The target was an HNH nuclease domain-containing protein from Pectobacteriaceae.

Target sequence: MDSFLVSQLPDFLDSPIFNKLRNEMKAEIIPPIADIKMDVLVLEKILSTTGKEIDISEIKINSDNTIIYKNKRVILHIRDVASYGGKMSLPKYHLANCKKLKEMWEKNKSGRYVAATRSDGIFTIKSQNTDKTEWITSEEKLDVCKCCLDTLNWKNYSKEYREKDNIFSTFDLKEFFSVYPNSATTYNAEHNDITAPINDYSKNFQIISKQYRESVNWQCEICNISLERKNLNQFLHVHHRDRQKNNNKKDNLQALCIECHSNQDDHGHMKNSLQLMSFIKIKKDMVSAANSS

Starting minibinder sequence: MSKKEKRKKLYKELLEAVKQRDIREIKRAVKELKRLKEKGAELIIAIGEIAIEVFKYGSEEDKEYVKSYGIRKIKKNL

Every structure and every gain or loss in binding was a computational prediction, and none was checked by experiment.

The first variant changed binder Lys37 to Leu, and it scored far below the starting design. The lysine, in a loop, had rested against target Thr137. With leucine there, the binder could not be placed reliably on the target, so the cause stayed unclear. The starting design remained the running best.

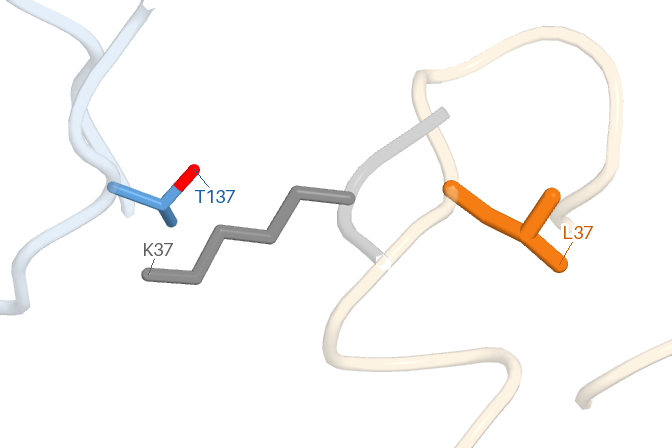
Binder Lys37 to Leu near target Thr137, overlaid on the earlier pose, with the old side chain gray, the new one orange and target residues blue. Each close-up shows one of several predicted models, with close polar atoms joined by dashes; only those that persist from model to model count as bonds in the text.

Binder Ala46 to Glu also underperformed badly in silico. This alanine, on the third helix, had sat against target Lys45 and Ile46, and the variant had no dependable pose. An acid beside a lysine might sound attractive, but the site probably lacked room for a larger, polar side chain.

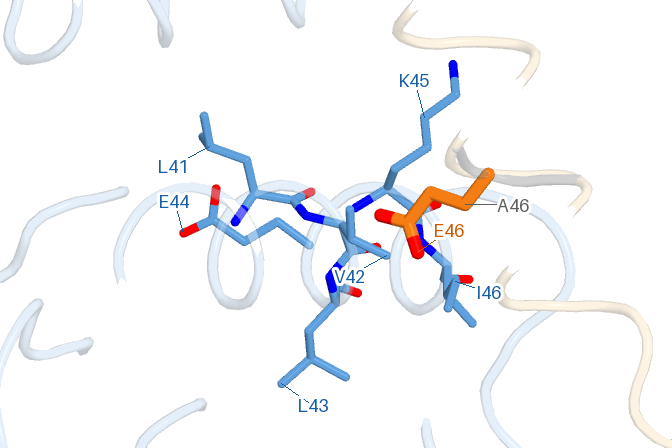
Binder Ala46 to Glu, overlaid on the earlier pose, with target Val42, Lys45 and Ile46.

Back in the loop, binder Lys37 to Tyr scored far below the running best. The lysine's contact with target Thr137 gave way to an uncertain arrangement of the whole complex, which revealed nothing about how the ring might fit.

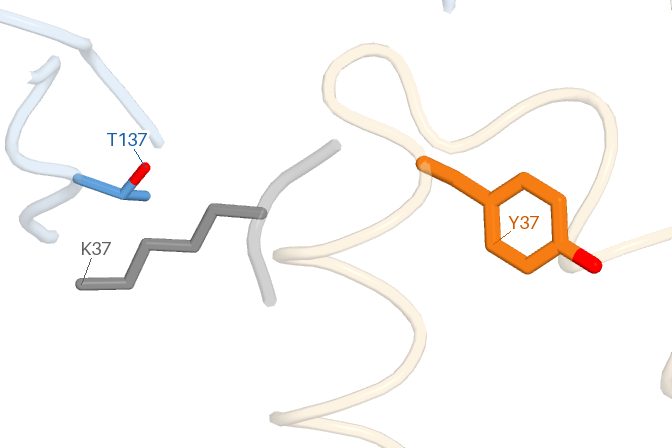
Binder Lys37 to Tyr beside target Thr137, overlaid on the earlier pose.

On the binder's fourth helix, Arg72 to Tyr underperformed by a wide margin. Arginine had formed a salt bridge with target Asp35, and the variant found no convincing placement. This result alone could not distinguish the cost of losing the bridge from that of adding a bulky ring.

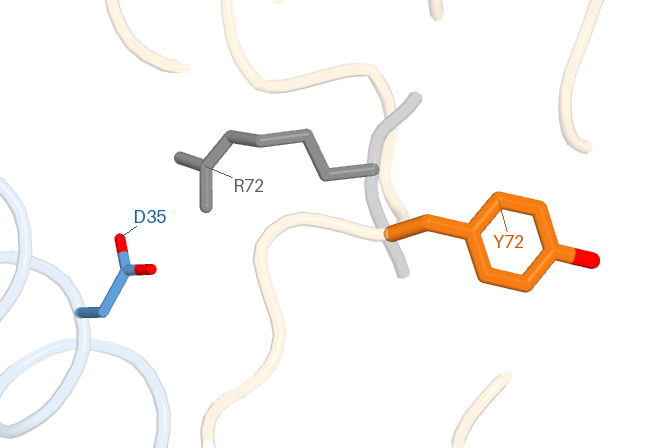
Binder Arg72 to Tyr beside target Asp35, overlaid on the earlier pose.

The next variant paired binder Glu61 to Trp with Asp62 to Ile, and scored far below the running best. Neither acid, both on the fourth helix, had held a steady contact with the target, yet the pose became uncertain. Trading two charges for large hydrophobic groups may have been unfavorable, though neither mutation could be blamed individually.

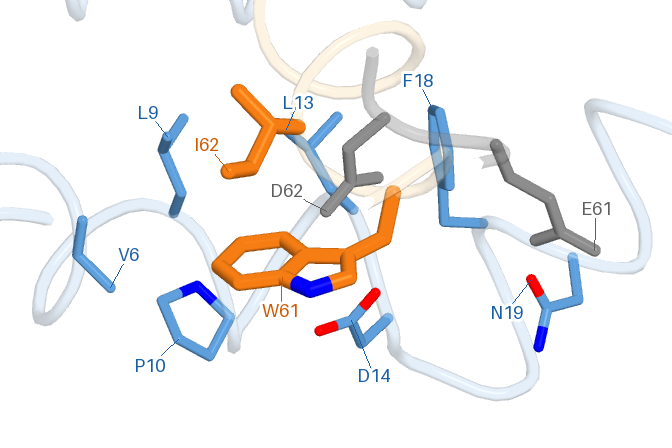
Binder Glu61 to Trp and Asp62 to Ile, overlaid on the earlier pose, with target Leu9, Leu13 and Phe18.

Changing binder Ile50 to Tyr gave a variant that underperformed heavily. From the third helix, isoleucine had nestled against target Met38, Leu41 and Val42, a hydrophobic patch on a helix. Tyrosine left no trustworthy pose, perhaps because its long ring and hydroxyl fitted that patch poorly.

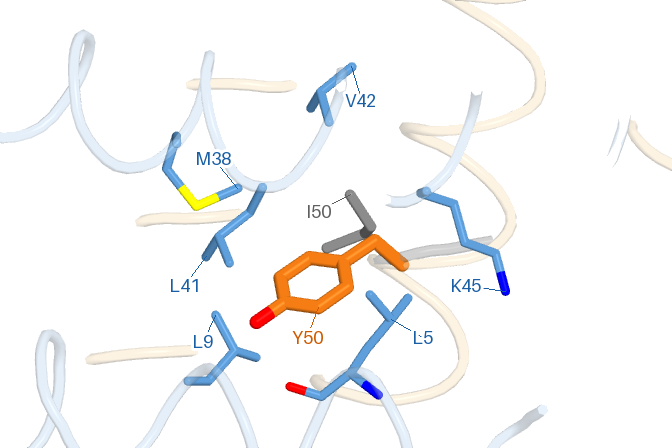
Binder Ile50 to Tyr, overlaid on the earlier pose, with target Met38, Leu41 and Val42.

Binder Asp62 to Gln scored far above the running best. Where aspartate had made no lasting contact, glutamine reached target Leu9. The pose shifted as well: binder Glu53 gained a hydrogen bond to target Ser3, and binder Tyr57 settled against that same serine. Binder Lys39 exchanged one positive target neighbor, Arg112, for another, Lys126. A longer, uncharged side chain plausibly sat more comfortably beside a leucine than a short acid did. This variant became the running best.

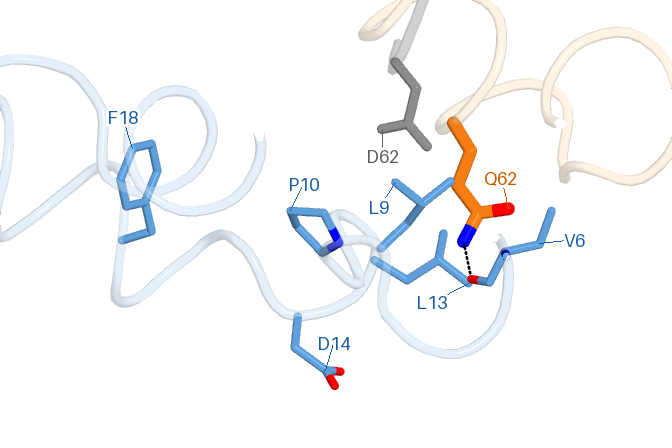
Binder Asp62 to Gln, with target Val6, Leu9, Pro10 and Leu13.

Together, binder Lys39 to Ser and Leu43 to Glu outperformed that design in silico. The loop lysine had made a salt bridge with target Glu53, but lay near the like charges of target Arg79 and Lys126. Serine instead hydrogen-bonded to target Glu53 and Lys126. Position 43, on the third helix, only grazed target Val42 and Ile46 before and after. Elsewhere, packing loosened between binder Ala46 and target Ile46, and between binder Val66 and target Met38. Relief of repulsion may have helped, but the credit could not be divided. Both mutations were carried forward.

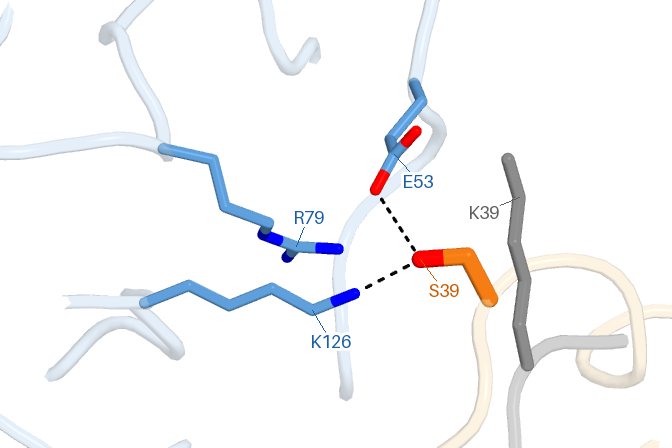
Binder Lys39 to Ser, with target Glu53, Arg79 and Lys126.

With binder Ile47 to Leu, the design scored about level with the running best. Isoleucine, on the third helix, had leaned on target Val42, whereas leucine found no steady partner. That contact seemed dispensable, but the mutation offered no advantage and was not kept.

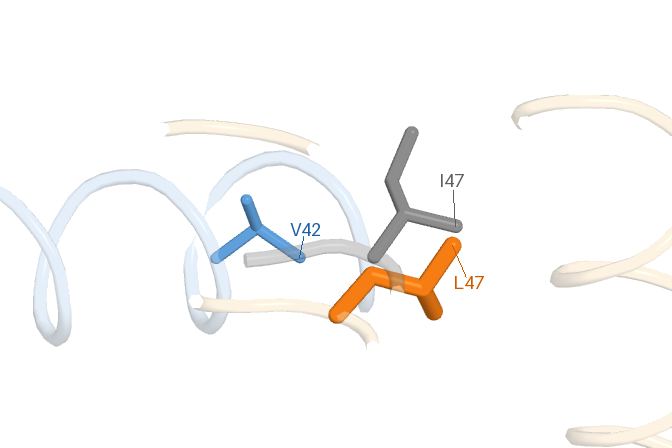
Binder Ile47 to Leu beside target Val42.

Binder Lys37 to Leu then came up again, and this time it scored above the running best. Leucine kept the contact with target Thr137 and added one with target Thr50. The backbones of binder Leu36 and Leu37 hydrogen-bonded to target Lys126, and that of binder Arg35 to target Thr137. Against these gains, binder Ser39 lost its bond to target Lys126, binder Lys3 came near that like charge, and binder Val54 left target Leu9.

Why the different answer? The intervening mutations had presumably positioned the loop so that leucine could use the threonines' nonpolar surfaces. Leu37 joined the running best.

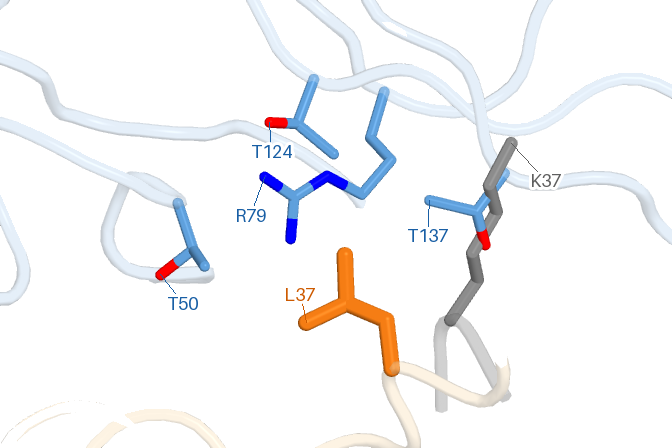
Binder Lys37 to Leu, with the old binder overlaid on the new pose, near target Thr50, Arg79, Thr124 and Thr137.

A variant combining binder Tyr11 to Met and Glu43 to Thr underperformed sharply. Position 11, on the first helix, had no stable target contact in either form, and threonine, like glutamate, merely brushed target Val42 and Ile46. Yet the pose moved. Binder Ala46 regained target Ile46, while binder Ile47 and Tyr69 lost their packing against target Val42 and Asp35, respectively. The two mutations' effects could not be separated, and both were dropped.

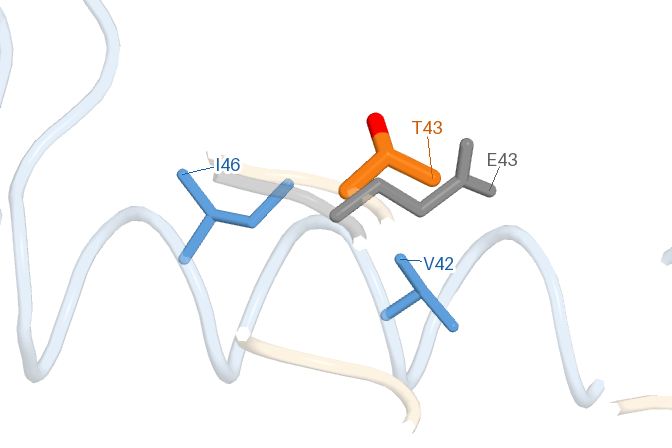
Binder Glu43 to Thr, with target Val42 and Ile46.

Binder Tyr65 to Ile with Val66 to Leu, both on the fourth helix, scored on a par with the running best. Tyrosine had lain against target Ala34 and Met38 and hydrogen-bonded to the backbone of target Ala34 and Asp35, as well as to the latter's side chain. Isoleucine only skimmed target Ala34 and Met38, and position 66 stayed at the fringe of that methionine. Binder Val54 regained target Leu9, which may have offset the losses. Neither mutation was retained.

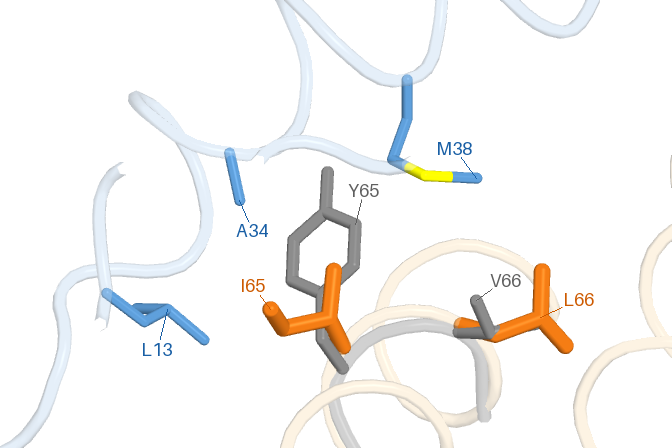
Binder Tyr65 to Ile and Val66 to Leu, with the old binder overlaid on the new pose, near target Leu13, Ala34 and Met38.

Shortening binder Glu49 to Asp made no appreciable difference in silico. Both acids lay against target Lys45 from the third helix, suggesting that either length served. Binder Ala46 and Val54 picked up target Ile46 and Leu9, respectively, but the running best stood.

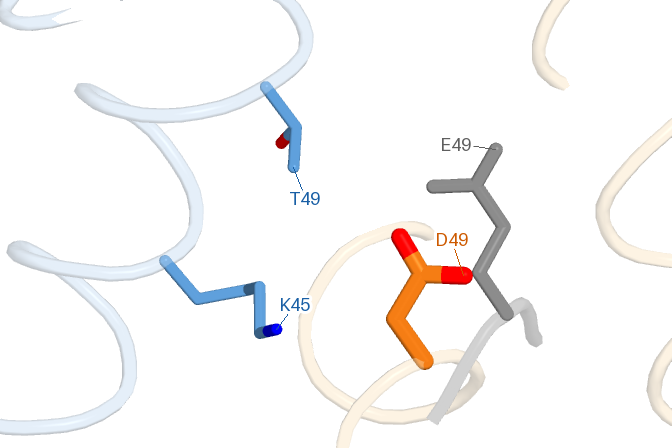
Binder Glu49 to Asp, with target Lys45 and Thr49.

Binder Arg72 to Ala scored roughly even with the running best. The salt bridge to target Asp35 vanished, and alanine put nothing in its place. Tyrosine's earlier poor showing here may therefore have reflected its bulk, or the different background, more than the missing charge. Arginine stayed.

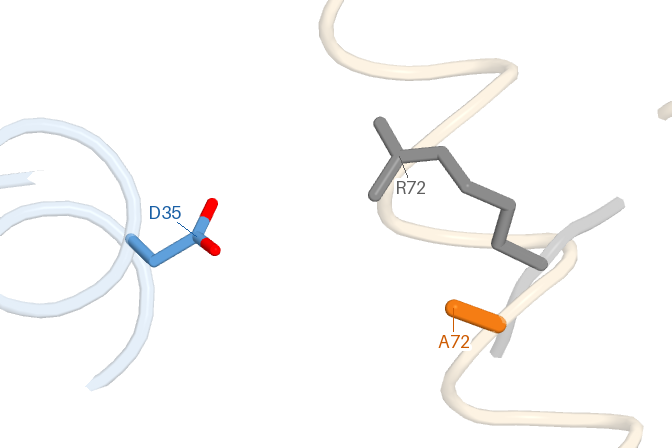
Binder Arg72 to Ala beside target Asp35.

Mutating binder Ala46 to Asn put the variant far below the running best. Alanine had been tucked against target Lys45, while asparagine held no consistent contact. The binder shifted, and the backbone bonds from its Arg35 and Leu36 to target Thr137 and Lys126 broke. As with glutamate, the likely problem was a larger, polar group in a tight space.

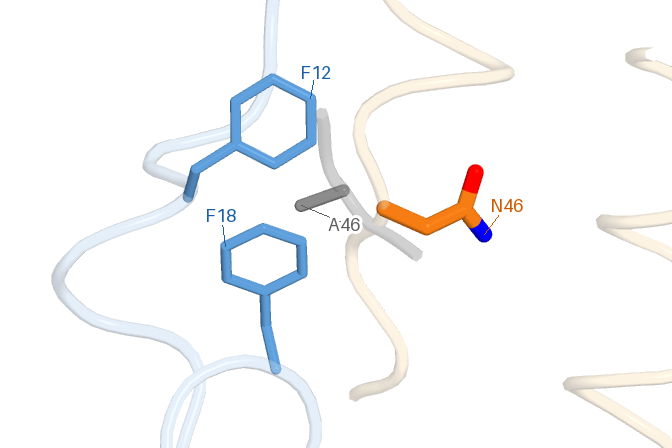
Binder Ala46 to Asn, with the old binder overlaid on the new pose, and target Phe12 and Phe18.

Binder Glu43 to Met strongly underperformed the running best. Both side chains made only glancing contact with target Val42 and Ile46, but the pose changed and binder Leu36 lost its backbone bond to target Lys126. Glutamate's charge may have helped orient the binder, although its direct contacts did not explain the effect.

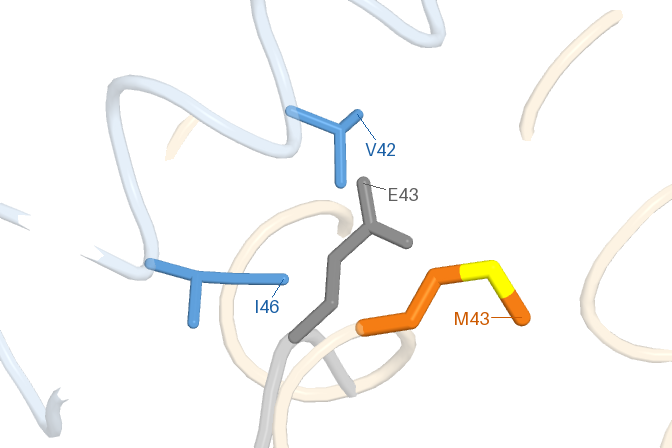
Binder Glu43 to Met, with target Val42 and Ile46.

The best design overall carried Lys37 to Leu, Lys39 to Ser, Leu43 to Glu and Asp62 to Gln. It scored far above the start, with a confidently predicted interface.

Its sequence: MSKKEKRKKLYKELLEAVKQRDIREIKRAVKELKRLLESGAEEIIAIGEIAIEVFKYGSEEQKEYVKSYGIRKIKKNL

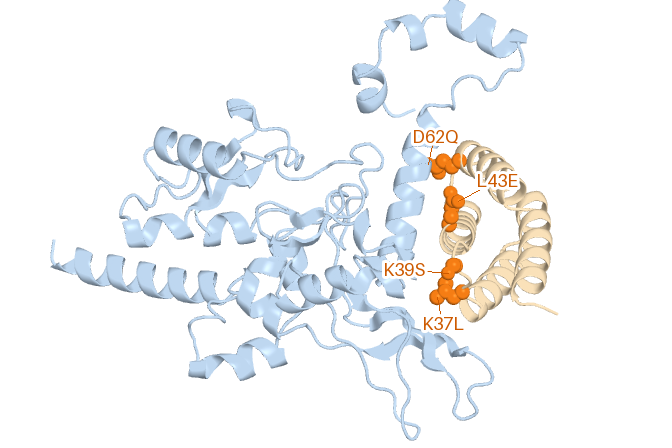
The final complex, with the target pale blue, the binder pale orange and the side chains that differ from the start as orange spheres.

So what did this target want? Along its helix, the predictions favored a small binder residue at 46, alanine against target Lys45, and an aliphatic one at 50, isoleucine against target Met38 and Val42. Binder Tyr69 and Lys73 engaged target Asp39, but were never varied. In the binder's loop, the favored combination was a small, neutral hydrogen-bonding residue at 39 and leucine at 37, the latter only with the other mutations in place. Glutamine was preferred to aspartate at 62, and glutamate to methionine at 43, although neither made a firm contact in the final model.

The predictions tolerated leucine at binder position 47, aspartate at 49, alanine at 72, and isoleucine with leucine at 65 and 66. They argued against larger polar residues at 46, tyrosine at 50 and, at least in the starting background, tyrosine at 37 or 72 and paired hydrophobic residues at 61 and 62.